# Fitting a nanobody to an acidic helix

How does a protein grip a surface crowded with carboxylates? Charged groups are comfortable in water and costly to bury without partners, while the hydrocarbon beside them calls for a close fit. This site on bacterial pseudouridine 5-phosphate glycosidase, an acidic helix with its neighbouring loops, poses both problems.

Target sequence: MNFSQEVTTAKQQGKPIVALESTIISHGMPYPQNVKMAKTVEDIIRKEGAIPATIAIIDGKIKIGLEEDELELLASSSEVIKVSRRDLAETIATNRIGANHCSFNNDFVLN

Starting nanobody: DVQLQASGGGSVQAGGSLRLSCVASQNLLSLKALGWYRQVPGSQRERVALIIKDGIKLAGSVEGRFTISRDNAKNSIYLQMNNLKPEDSAVYYCRALRSGFYWGQGTQVTVSS

Folding the sequences together gives this model.
């Protein structure tokens, strides 16, 4: 698993972290409204004193917290597949780009 | 479908400067994002600098010391690294976004105290 620098810092400081599913970005909204909405949601969470952690599978890794180019990839690529916990190992092994739904987000968010 | 060639690494003393270059096989204007990442052995790669549609993002630890730029005519992006610190020692990689992510070969940066 890879944690963004923002999420890593939040874990060290004990700040609240909000896990976000990525399927709404990749499959739920048209480009570019999807990436604009994702950034807006992240900004709202930060204004409330928490740290957003959008989750996806990229580069054969589970990413917890995404950089802006990773959000752009999810928003614009036709190659993103929807993944559940069952599909996780296969998605990583085949180096596919995976968007998650909230059913497994709780496994990655720690207090 | 994008080939990236990174260069410019080397050894310097703390406080010194280096300039990394990354040459792309594609016209830079066809790329959705371009960036530099670094990795210390045993750690994950971390974003250092990113050029994307509407701006430039720098990691907080390098802000004020590093500058990312591009030269569209040479299909090249650059990372100017000033006031280098030992914690900047890493293998540096460029990455481009087009149909997916494409990585260049790493170039070693070593900063001695």
């Amino acid at each position: 698993m890879n944690f963004s620098q923002e999420v890593t810092t939040a874990k060290q400081q004990g700040k609240p972290i909000v896990a976000l599913e990525s399927t709404i970005i990749s499959h739920g909204m048209p480009y570019p409204q999807n990436v604009k909405m994702a950034k807006t949601v992240e900004d709202i969470i930060r204004k409330e004193g928490a740290i957003p952690a959008t989750i996806a599978i990229i580069d054969g890794k589970i990413k917890i917290g995404l950089e802006e180019d990773e959000l752009e990839l999810l928003a614009s690529s036709s190659e993103v597949i929807k993944v559940s916990r069952r599909d996780l190992a296969e998605t990583i092994a085949t180096n596919r780009i995976g968007a998650n739904h909230c059913s497994f987000n709780n496994d990655f968010v720690l207090n | 479908d994008v080939q990236l060639q990174a260069s410019g690494g080397g050894s310097v003393q703390a406080g010194g400067s280096l300039r990394l270059s990354c040459v792309a096989s594609q016209n830079l204007l066809s790329l959705k994002a371009l960036g530099w990442y670094r990795q210390v052995p045993g750690s994950q790669r971390e974003r250092v600098a990113l050029i994307i549609k509407d701006g430039i993002k720098l990691a907080g630890s390098v802000e004020g010391r590093f500058t990312i730029s591009r030269d569209n005519a040479k299909n090249s992006i650059y990372l100017q690294m000033n006031n280098l610190k030992p914690e900047d020692s890493a293998v540096y990689y460029c990455r481009a976004l087009r149909s997916g992510f494409y990585w260049g070969q790493g170039t070693q940066v070593t900063v001695s105290s």

All structures and binding changes here are computational predictions, not observations. Numbering runs sequentially along each chain, without an antibody numbering scheme. Every mutation is in the binder, and each trial is compared with the parent, the best design so far.

## CDR3 and its neighbours

Trial 1 makes S99N in CDR3, where the serine only grazes target L73 and S77. Is the effect on affinity enhancing, neutral or detrimental?

Prediction: Enhancing. N99 forms a backbone hydrogen bond with target S77 and a hydrogen bond with E79, while binder W103 gains one to target D59. The longer amide probably reaches farther than serine can. S99N is carried forward.

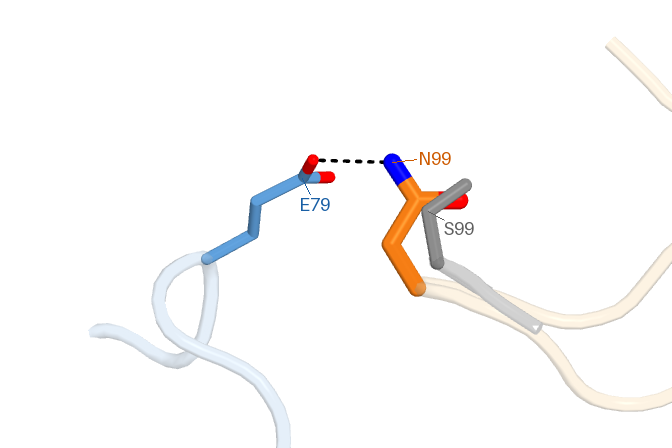
S99N beside target E79, with the old side chain gray, the new one orange and target residues blue. Here and below, any dashes link polar atoms that lie close in one sampled model; the discussion ignores those that don't recur across predictions.

Trial 2 combines R95S and G100E in CDR3. R95 forms salt bridges with target D59, D69 and E70, despite lying near positively charged K63; G100 brushes L73. How does the interaction change?

Prediction: It is greatly diminished. S95 has no lasting contact, E100 still only brushes L73, and the binder shifts, losing the hold of its Q44 on target N2 and F3. Leaving the carboxylates without arginine is a likely cause, though the added glutamate may contribute.

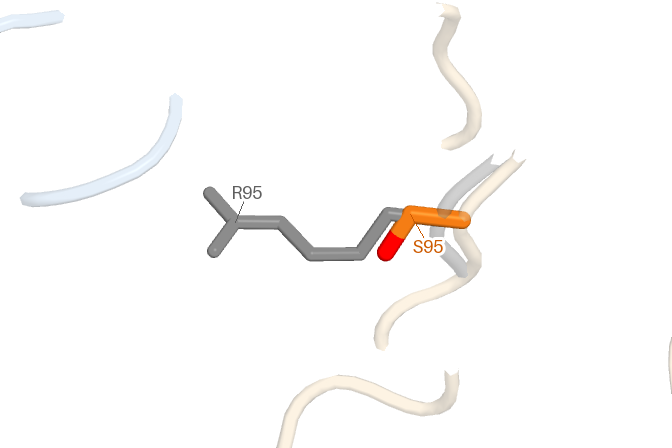
R95S, with the old binder superposed on the new pose and no target residue close enough to draw.

Trial 3 pairs R95A, at that same bridging arginine, with I52V in CDR2, where isoleucine packs against target E68 and E72. Would you expect this to improve or spoil binding?

Prediction: It spoils it badly. The binder sits differently, with A95 making no steady contact and V52 just grazing target D69. Lost charge pairing is again plausible, but the shorter valine could share the blame.

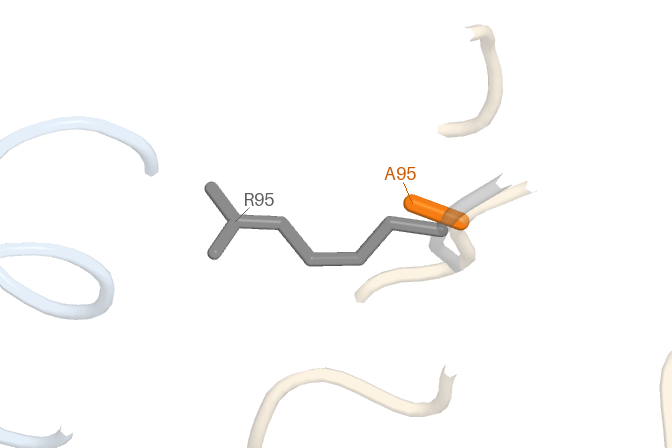
R95A, with the old binder overlaid on the new pose and no target residue within drawing range.

Trial 4 makes A33E in CDR1 and F101Y in CDR3. A33 rests on target D69, and F101 against I58, D69, E70 and L73. Does this cost us anything?

Prediction: Yes, much binding is lost, and no reliable pose emerges. Glutamate may repel target D69, or tyrosine's hydroxyl may crowd a close fit; the trial cannot separate them.

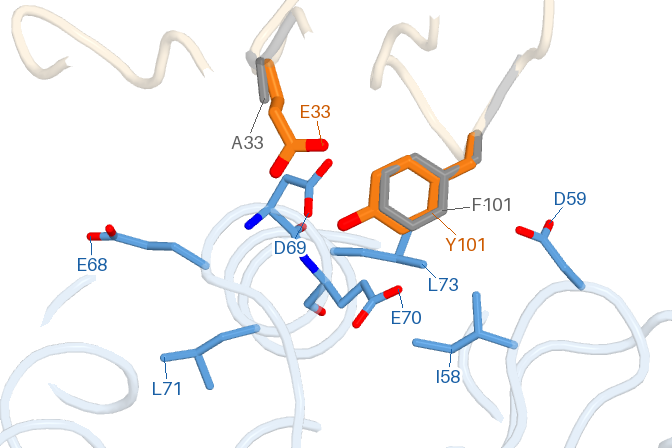
F101Y and A33E on the parent's pose, near target I58, D69, E70 and L73.

## CDR2 and the margins of the site

Trial 5 makes D54N in CDR2 and G100S in CDR3. D54 has no steady target contact, and G100 skims target L73. How does the variant compare with the parent?

Prediction: It binds better. N54 still has no steady partner, S100 skims target L73, E79 and I97, and binder I52 loses its packing on E72. These contacts hardly explain the gain, although shedding negative charge may help near an acidic surface. Both mutations are carried forward.

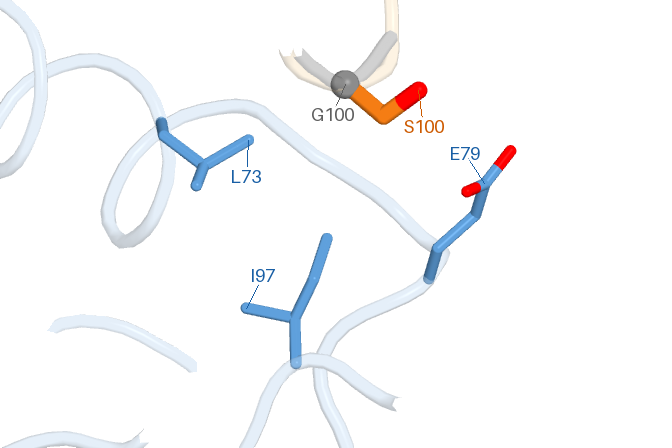
G100S near target L73, E79 and I97.

Trial 6 makes L58Y, at a CDR2 leucine with no lasting target contact. How would you classify its effect on affinity?

Prediction: Detrimental. Y58 finds no partner either. Binder I52 regains target E72 while binder A33 loses D69, which suggests an indirect effect without establishing a cause.

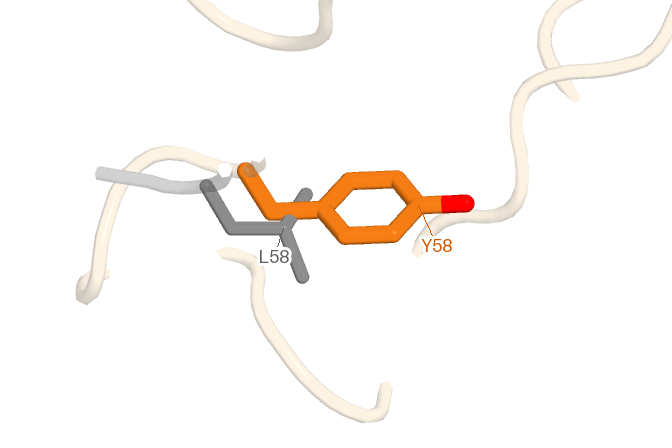
L58Y, with no target residue near enough to show.

## The face of the target helix

Trial 7 makes L97F in CDR3, where leucine packs against target E72 and L73. What happens to the interaction?

Prediction: It is sharply diminished, and the binder cannot be placed with confidence. Both side chains are hydrophobic, so shape is the likely problem: a broad, rigid ring may not fit against the helix.

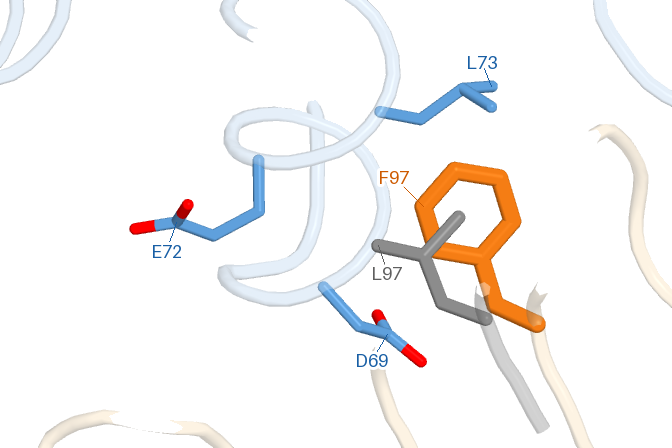
L97F beside target D69, E72 and L73.

Trial 8 combines K32P in CDR1 with K53G in CDR2. K32 packs on and hydrogen-bonds to target S76, and K53 hydrogen-bonds to Y31. Does this tend to help or harm binding?

Prediction: It harms it greatly. P32 packs on target E72 instead, and G53 has no steady contact. Binder Q44 releases target N2 and F3, and binder R95 loses its bridge to D59. Lost positive charge or altered loop shapes could be responsible.

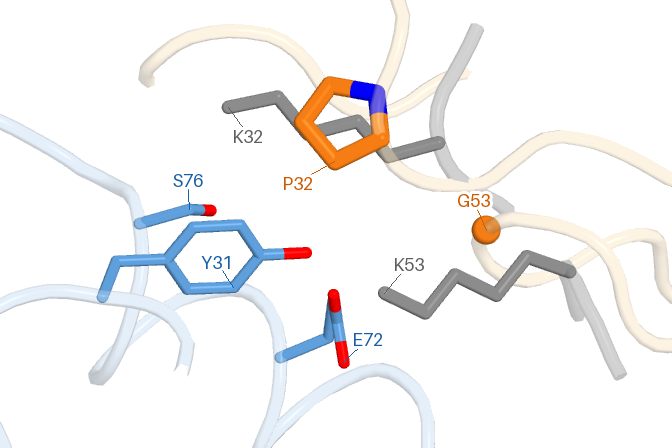
K32P and K53G near target Y31, E72 and S76.

Trial 9 makes L97G and N99Q. L97 lies against target E72 and L73, while N99 hydrogen-bonds to S77 and E79. Is there a price to pay?

Prediction: Yes, a large loss of binding, with no dependable pose. Glycine removes the packing side chain and may loosen CDR3, while glutamine may overshoot asparagine's partners.

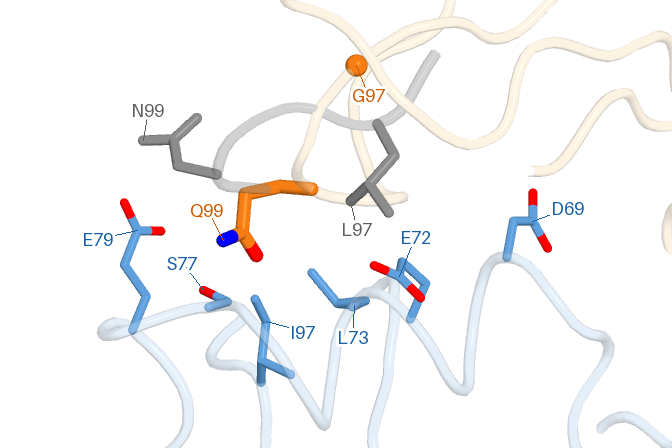
L97G and N99Q on the parent's pose, near target E72, L73, S77 and E79.

Trial 10 makes R95E alone, reversing the charge that pairs with target D59, D69 and E70. How does it fare against the parent?

Prediction: It binds far worse, and no convincing pose is found. Glutamate presumably repels those carboxylates. Together with the serine and alanine variants, this suggests that position 95 needs positive charge and reach.

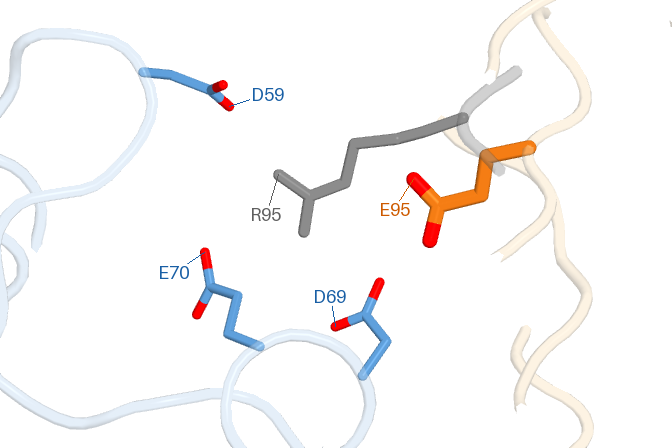
R95E beside target D59, D69 and E70.

Trial 11 joins L97F and F101Y. L97 touches target E72 and L73, and F101 touches I58, D69, E70 and L73. Enhancing, neutral or detrimental?

Prediction: Strongly detrimental, again without a trustworthy pose. L97F does this alone, so we learn only that tyrosine does not rescue it.

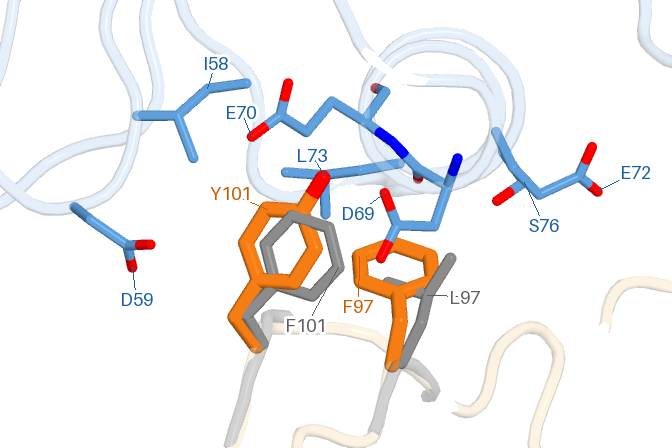
L97F and F101Y on the parent's pose, near target I58, D69, E70, E72 and L73.

Trial 12 makes L97I and F101L, at the same pair of residues packed around target L73. How is the interaction altered?

Prediction: It is greatly enhanced. I97 packs on target D69 and L73, and L101 on D59 and L73. Binder Y37 adds packing on D69 and binder R95 on E70, although R95 loses its bridge to D59 and binder K32 its hydrogen bond to S76. The aliphatic pair may let the surfaces settle closer, but neither mutation can be credited alone. Both are carried forward.

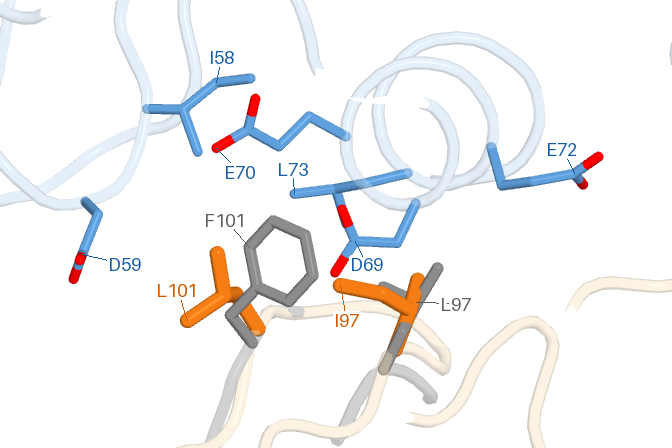
L97I and F101L among target D59, D69, E72 and L73.

## CDR1 and the contacts around it

Trial 13 combines A33E with K57N in CDR2. A33 sits against target D69, while K57 packs on E68 and forms a salt bridge with it. Is binding likely to improve or suffer?

Prediction: It suffers badly, and the pose is uncertain. Both mutations make the binder more negative opposite target carboxylates, so either could be at fault.

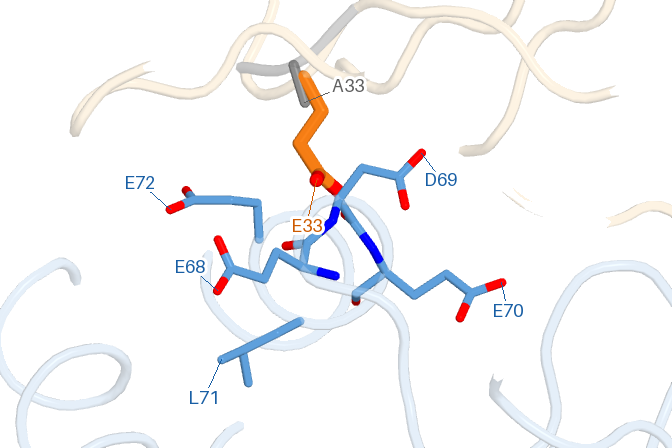
A33E on the parent's pose, near target E68, D69 and E72.

Trial 14 makes L29S, at a CDR1 leucine without steady target contact. Does it cost any binding?

Prediction: No real cost; binding holds about level. S29 also stays clear of the target, which probably explains the tolerance. The parent is retained.

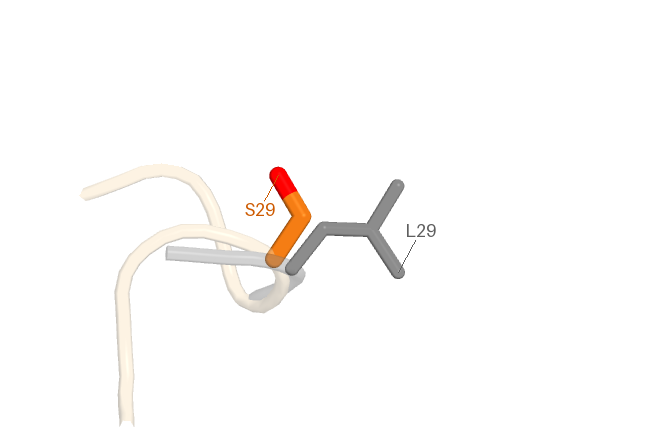
L29S, with no target residue close enough to appear.

Trial 15 makes I52H and I97F. Binder I52 packs on target E68, and binder I97 on D69 and L73. Where does this variant stand relative to the parent?

Prediction: It binds much worse and cannot be reliably positioned. Phenylalanine at 97 probably fits poorly once more, leaving histidine's own effect unknown.

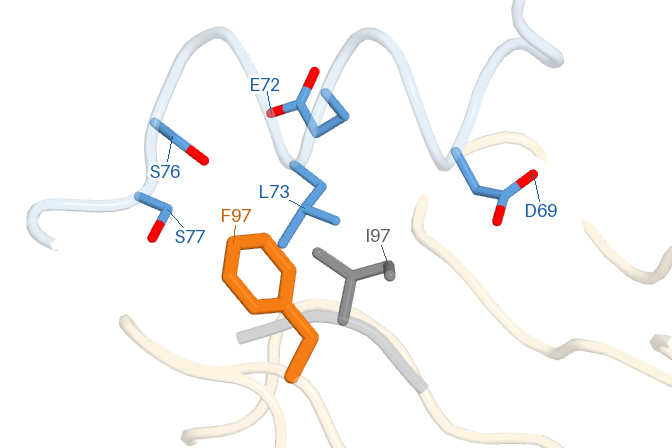
I97F near target D69, E72 and L73.

Trial 16 makes K32Q and L101V. K32 rests on target S76, and L101 on D59 and L73. Which way does affinity move, if at all?

Prediction: Steeply down. Q32 hydrogen-bonds to target S76, but V101 keeps only D59. Binder Y37 loses target D69, and binder N99 its backbone bond with S77. Valine may be too short to reach L73, and losing lysine's charge may matter too.

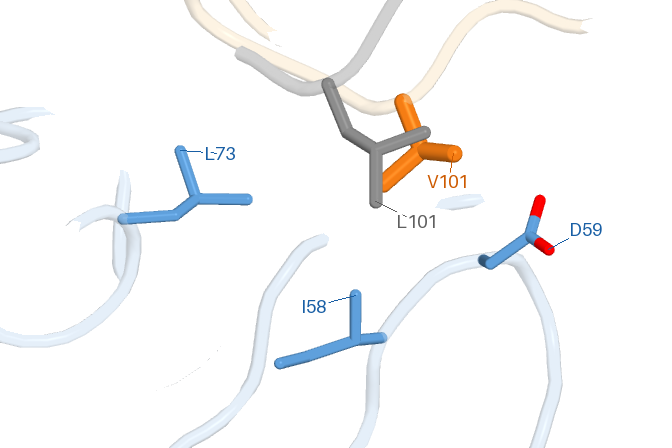
L101V near target I58, D59 and L73.

Trial 17 makes K32H and K53Y. K32 packs on target S76, while K53 now only grazes Y31. What becomes of the interaction?

Prediction: It is much diminished. H32 still packs on target S76, but Y53 has no steady contact, binder L101 loses L73, and binder R95 lies close to the like charge of target K63. Even lightly engaged lysines may supply useful attraction to this acidic site.

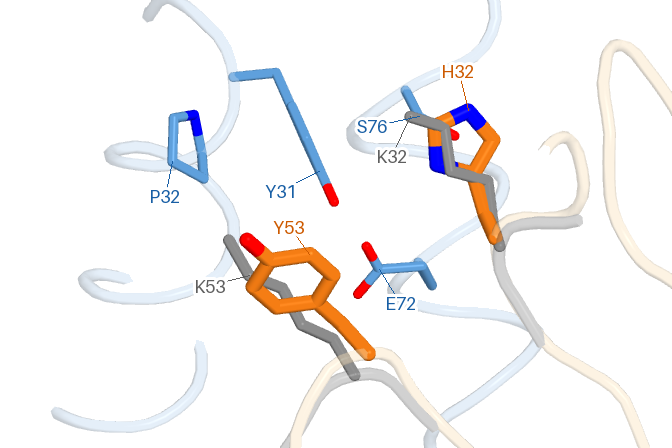
K32H and K53Y near target Y31, E72 and S76.

## What the target asks of a binder

The best design comes from trial 12 and carries D54N, L97I, S99N, G100S and F101L. It is predicted to bind far better than the starting nanobody, with a confidently modelled interface.

Final sequence: DVQLQASGGGSVQAGGSLRLSCVASQNLLSLKALGWYRQVPGSQRERVALIIKNGIKLAGSVEGRFTISRDNAKNSIYLQMNNLKPEDSAVYYCRAIRNSLYWGQGTQVTVSS

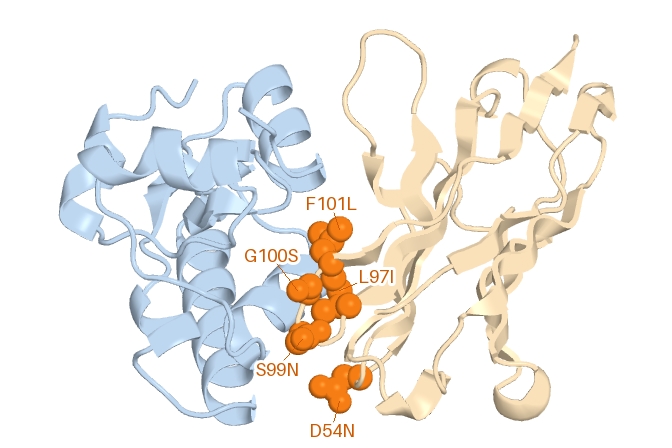
The final complex, with the target pale blue, the binder pale orange and side chains that differ from the start as orange spheres.

The predictions favor positive side chains facing the target's carboxylates: binder R95 at D69 and E70, K57 at E68, and R47 at E67. Around target L73 they favor medium-sized aliphatic residues, isoleucine at binder position 97 together with leucine at 101. At the edge, binder N99 supplies hydrogen bonds to target S77 and E79.

Binder A33, L50 and I52 pack against the acidic helix. In the framework, Y37 hydrogen-bonds to target D69, W103 to D59, and Q44 to N2 and F3, though these framework residues are never varied.

The clearest things to avoid, by these predictions, are an acid at binder position 95 and phenylalanine at 97. Combined mutations also counsel against shortening 95, stripping the side chain from 97, placing valine or tyrosine at 101, putting glutamate at 33, or removing the lysines at 32, 53 and 57.